The target was an RNA polymerase alpha subunit C-terminal domain-containing protein from Chitinophagaceae.

Target sequence: MDRYAPDIIHIQRSIAHFDLKKCQALAGWLAGHIQAMEIDKQLYKVSIEQLNLSTRALHVLRYNDIITIGQLLKKAVNWDDIKVLKGAGEKVLNEIKQKVDELRQTQ

Starting nanobody, numbered sequentially along the chain: QVQLQESGGGLVQAGGSLRLSCAASGSSISRYYMGWYRQAPGKQRELVAVIINTVTSDADSVKGRFTISRDNAKNTVYLQMDSLRPEDTAVYYCNALPRVNPAENYWGQGTQVTVSS

All structures and outcomes below were computed rather than measured, and remain unverified predictions.

The S30Y/E104P substitutions were predicted to be neutral for affinity. Neither binder position, 30 in CDR1 or 104 in CDR3, had a steady contact to begin with. The tyrosine only grazed target Q107 and the proline engaged nothing, so the starting design remained the running best.

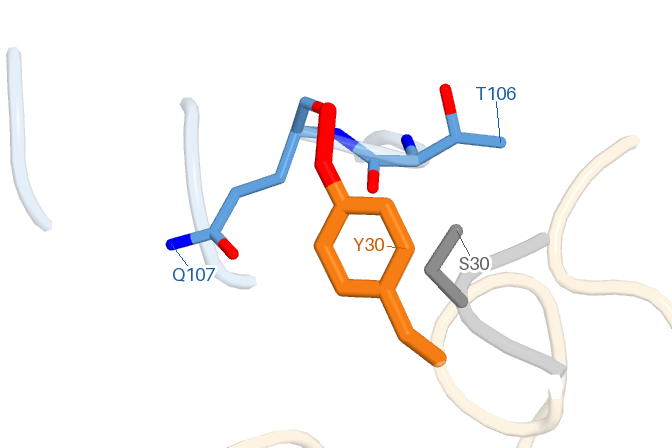
S30Y near target T106 and Q107, with the old side chain gray, the new one orange and target residues blue. Only one of the repeated predictions is pictured each time, with dashes for its possible hydrogen bonds; the text goes by what most predictions agree on, which may be fewer bonds.

The N53L mutant's predicted affinity stayed about level with the running best. In CDR2, the asparagine had hydrogen-bonded to the backbone of target E102, whereas leucine lay against E102 and L103. Exchanging a polar bond for nonpolar packing seemed an even trade, and the mutation was set aside.

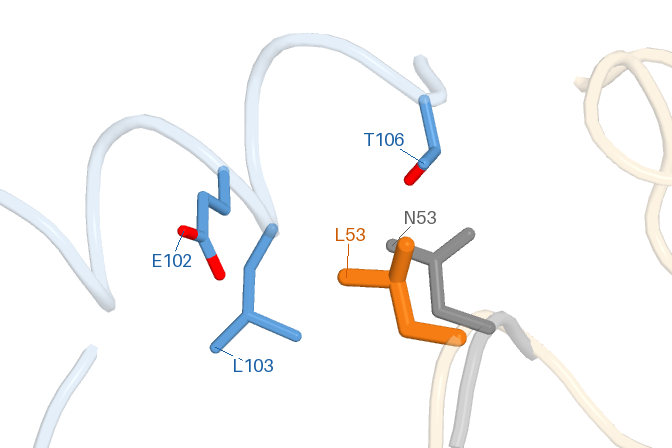
N53L with target E102, L103 and T106.

Under S57A/A59D/R99Q, modelled binding was better, and this mutant became the running best. In CDR2, A57 replaced the serine's hydrogen bond to target Q42 with simple packing, and D59 brushed the same residue. In CDR3, R99 had bonded to the backbone of target L103; glutamine bonded to that of Q105 instead and rested against R104 and Q105. Binder N53 meanwhile lost its bond to target E102. The gain could not be assigned to any one mutation.

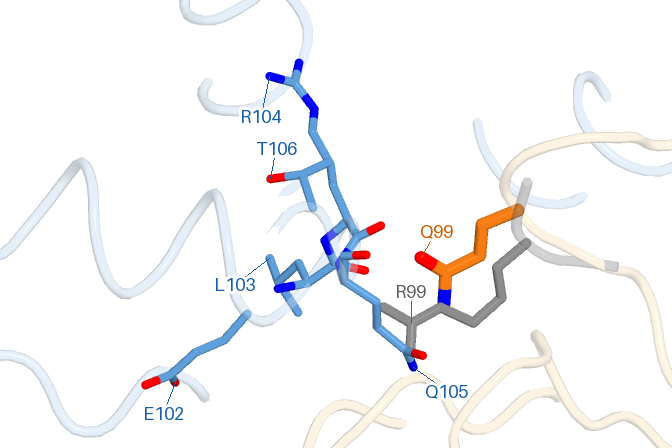
R99Q beside the target stretch from E102 to T106.

Following N53L/P98N, the binder was expected to bind more tightly, and both mutations were carried forward. N53 by now only skimmed target E102, and leucine restored close contact with E102 and L103. Binder position 98 in CDR3 had no steady contact before or after, while framework W107 came away from target Q35. Leucine may have paid off here because there was no longer a hydrogen bond to sacrifice, but removing the proline could also have helped by relaxing CDR3.

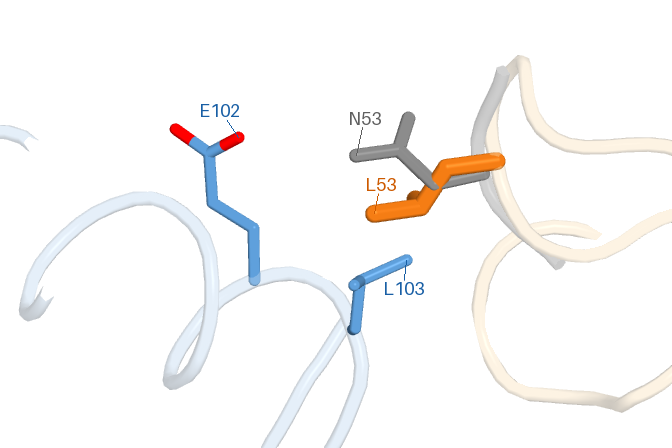
N53L with target E102 and L103.

The L97T/N105D substitutions sharply reduced predicted affinity. In CDR3, L97 had covered G32, Q35 and A36 on a target helix, and N105 had hydrogen-bonded to Q35. Both replacements hardly reached Q35, and binder A103 lost its contact with target W29. Glycine and alanine leave a shallow patch on a helix, which leucine probably filled better than the shorter threonine, though the lost hydrogen bond may have mattered too.

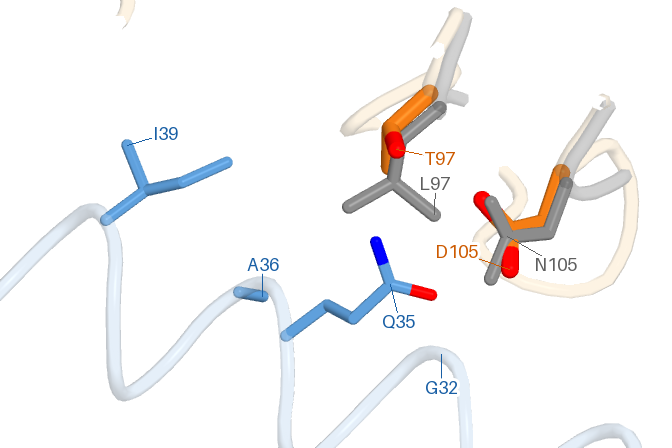
L97T and N105D with target G32, Q35, A36 and I39.

The L53I mutant's computed affinity sank below the running best. Isoleucine kept the contact with target E102 but gave up L103, and new packing between binder Q99 and target A36 did not compensate. Leucine and isoleucine are isomers, so the likely cause was shape, with the branch nearer the backbone fitting this spot less well.

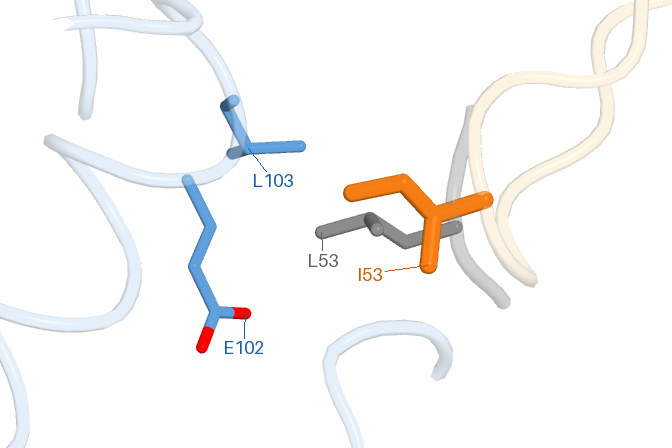
L53I beside target E102 and L103.

Under V55A, predicted binding was essentially unaffected, and valine was kept. This CDR2 residue had sat against target I69, while alanine made only glancing contact with V46, Q50, L51 and I69. Hydrogen bonds appeared from the backbone of binder R31 to target Q105 and from binder T54 to the backbone of target Q50, perhaps offsetting the looser packing.

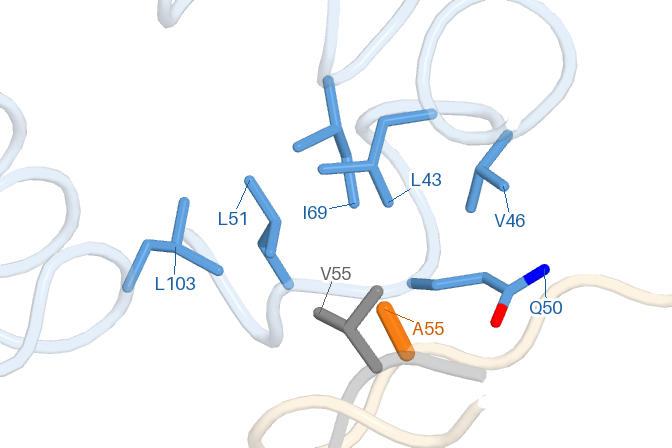
V55A among target L43, V46, Q50, L51, I69 and L103.

Following S30Q/V50I/L53K, the binder was expected to bind about as tightly as the running best, which stayed in place. Binder I50 met target I39 as valine had, and Q30 just reached target Q105. K53 lost the leucine's packing and merely brushed target E102, forming no salt bridge despite the opposite charges. The contacts did not explain why this loss was tolerated when that in L53I was not.

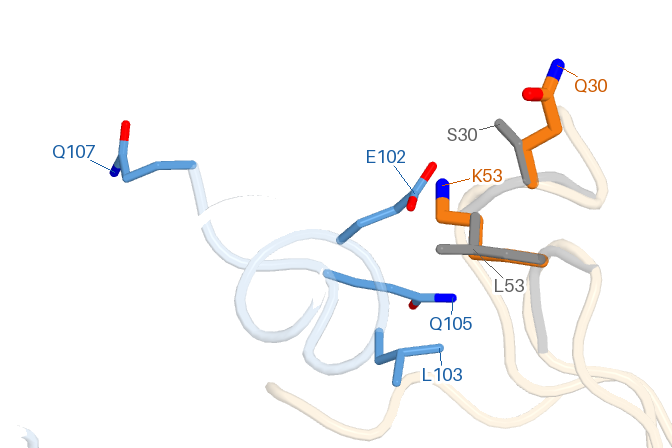
L53K and S30Q with target E102, L103, Q105 and Q107.

The D58N substitution was neutral with respect to modelled affinity and was not retained. The CDR2 aspartate lay at the fringe of target Q42, and asparagine was similarly marginal to Q42 and K45. The charge here apparently mattered little.

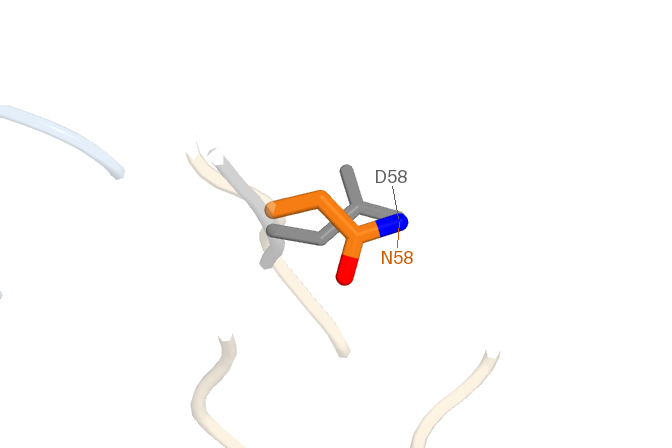
D58N, with no target residue close enough to be drawn.

The V50M/V55T/P102W mutant's predicted affinity fell far below the running best. Binder M50 still met target I39, and W102 in CDR3 added target A36 to the proline's contacts with W29, G32 and H33. However, T55 lost target I69 and the whole binder shifted. Binder Y37 stopped packing against target Q35, the backbone of binder T56 lost its bond to target Q50, and the salt bridge from binder D60 to target K45 broke. The bulky tryptophan may have levered the binder out of position, although it was never tested alone.

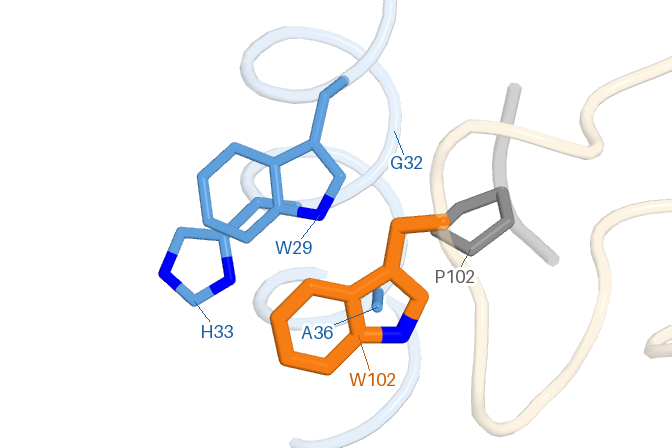
P102W with target W29, G32, H33 and A36.

Under Y32S/N105A, computed binding was worse. Binder Y32 in CDR1 had no steady contact, and serine only grazed target Q105. Alanine could not keep the hydrogen bond from N105 to target Q35, and binder Y37, L97 and P102 lost packing against target Q35, G32 and W29, respectively. N105 plausibly helped seat CDR3 on the helix, though Y32 may also have supported the binder's loops.

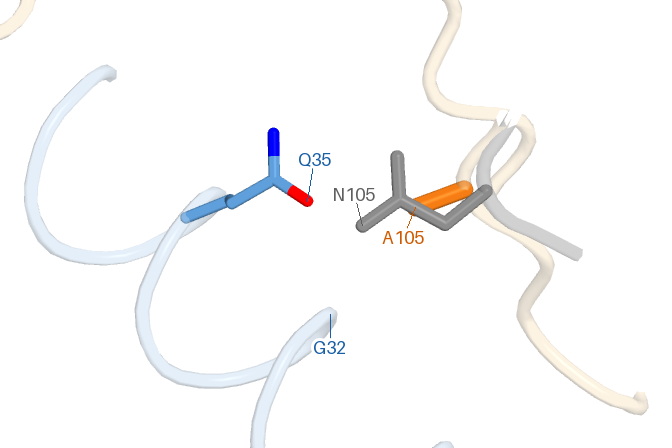
N105A near target G32 and Q35.

Following P102M/N105H, the binder was predicted to hold the target about as tightly as the running best, and neither mutation was kept. M102 retained target G32 and H33 and exchanged W29 for A36. H105 gave up the bond to target Q35 but settled against G28, A31 and G32, while binder Y37 lost its packing on Q35. The hydrogen bond from position 105 thus seemed replaceable when new packing came with the change.

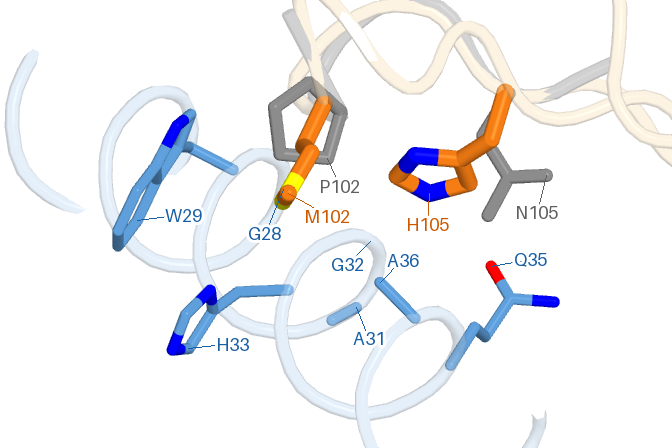
P102M and N105H with target G28, W29, A31, G32, H33, Q35 and A36.

The Y33R/V50Y/L97H substitutions greatly reduced predicted affinity. R33 in CDR1 traded the tyrosine's packing on target I39 for a salt bridge to D40, and Y50 spread from target I39 onto Q42 and L43. H97 kept the leucine's partners and bonded to the backbone of target G32, and binder Q99 gained a bond to target D40. These contacts alone did not explain the drop. One possibility was that burying charged and polar groups against a largely nonpolar helix face cost more in lost hydration than the new bonds repaid.

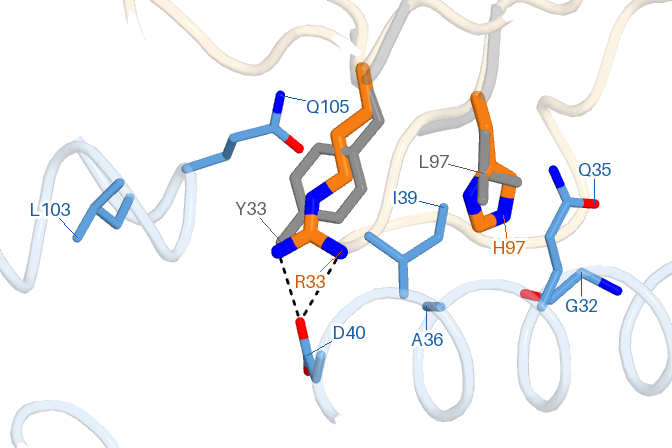
L97H and Y33R with target G32, Q35, A36, I39 and D40.

The Y33T/I52F/L97F mutant's modelled affinity dropped below the running best. T33 still touched target I39, F52 in CDR2 extended from target L43 to L103 and T106, and F97 added target I39. Binder T54 and Q99 also gained contacts, but L53 lost target L103 and P102 lost target W29 and H33. The larger rings may have displaced well-seated neighbors, or the loss of Y33 may have been responsible.

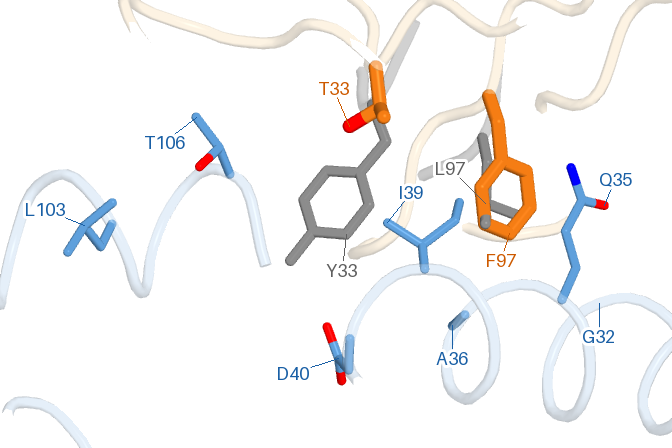
L97F and Y33T with target G32, Q35, A36, I39 and D40.

Under S30T/T54G/Q99R, predicted binding was about the same, leaving the running best unchanged. T30 had no steady contact, and G54 in CDR2 was peripheral, as the threonine had been. Q99, at this stage bonded to the backbone of target R104, gave way to an arginine that formed a salt bridge with target D40 and lay along A36, T106 and Q107. Binder Y33 gained a bond to D40, and both Y33 and A57 reached target L43. Loss of the salt bridge between binder D60 and target K45 may have offset some of this.

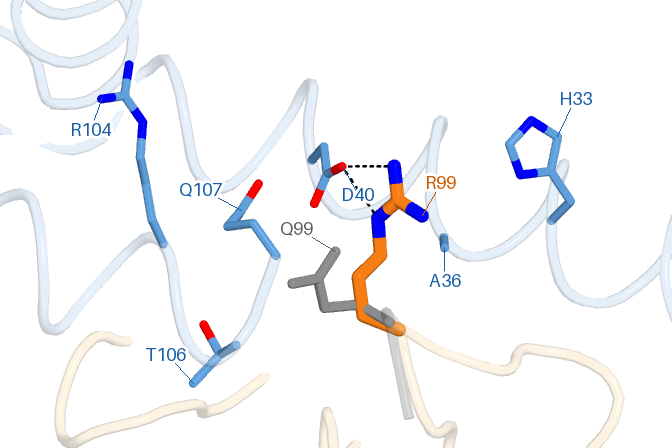
Q99R with target H33, A36, D40, R104, T106 and Q107.

Following I52W, the binder was expected to bind more tightly, and this mutant became the running best. Isoleucine had rested on target L43, whereas tryptophan hydrogen-bonded to the backbone of target L103 and packed against Q105. Binder Y33 and V50 took over contact with L43, and Y33 also bonded to target D40, although binder D60 lost target K45. The indole probably suited this site because it offers both a broad surface and an NH donor for a backbone carbonyl at the end of a helix.

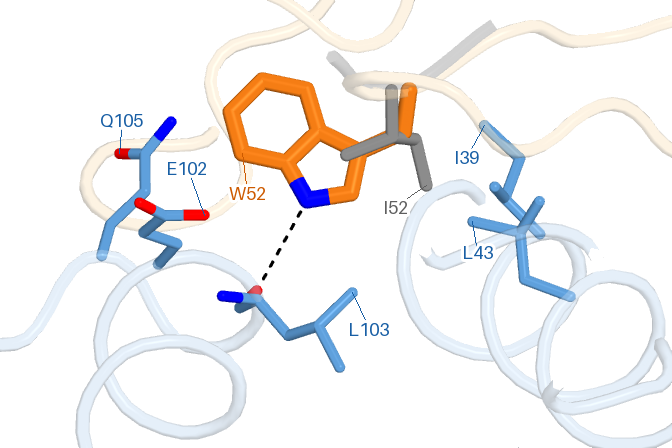
I52W among target I39, L43, E102, L103 and Q105.

The S28T substitution was computed to be neutral for affinity and was not kept. Neither side chain at this CDR1 position made steady contact with the target.

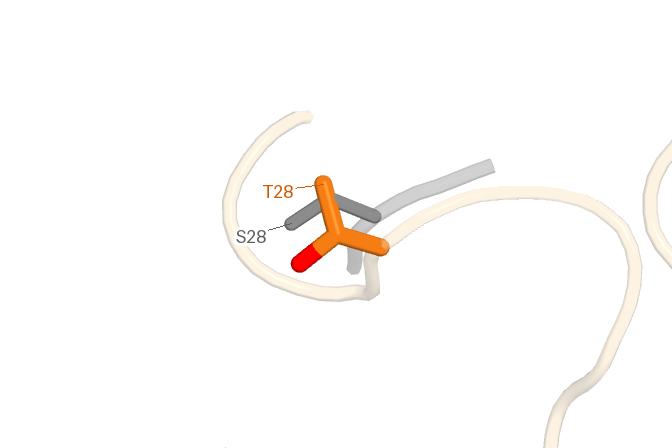
S28T, with no target residue near enough to be shown.

The best design overall carried I52W/N53L/S57A/A59D/P98N/R99Q. It was predicted to bind far better than the starting nanobody, with a confidently modelled interface.

Final sequence: QVQLQESGGGLVQAGGSLRLSCAASGSSISRYYMGWYRQAPGKQRELVAVIWLTVTADDDSVKGRFTISRDNAKNTVYLQMDSLRPEDTAVYYCNALNQVNPAENYWGQGTQVTVSS

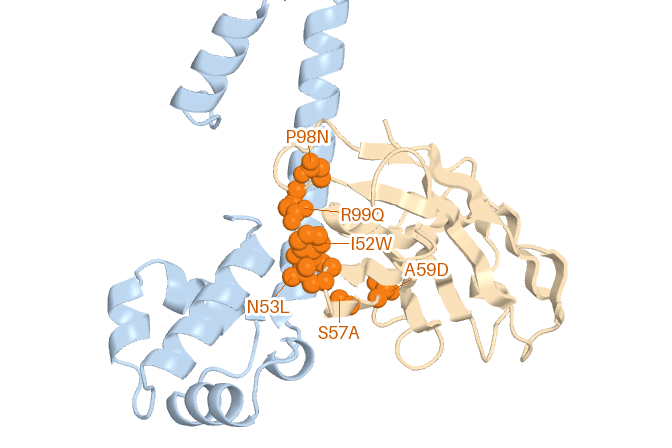
The final complex, with the target pale blue, the binder pale orange and side chains that differ from the start as orange spheres.

Taken together, the predictions favored a binder that covered the target's helical face from W29 to L43 with snug, mostly nonpolar side chains. Binder L97 lay over target G32 and A36, P102 and A103 met target W29, and Y33 and V50 covered target I39 and L43. Target Q35 was served by hydrogen bonds from binder Y37, N95 and N105, although a packing histidine at 105 was tolerated alongside P102M.

In CDR2, the predictions favored tryptophan at 52, the only gain isolated to a single mutation, and leucine over isoleucine at 53, with both W52 and L53 engaging target L103. Binder T54 and T56 bonded to target Q50, and V55 sat against target V46 and I69. Binder A57, D59, N98 and Q99 were favored only in combinations, while the changes tried at 28, 30, 58 and 104 made little difference. The combinations to avoid were those that replaced L97, removed the bond from N105 without adding packing, or brought bulky residues to 50 and 102 together. Extra contacts, even salt bridges, were no guarantee of better predicted binding.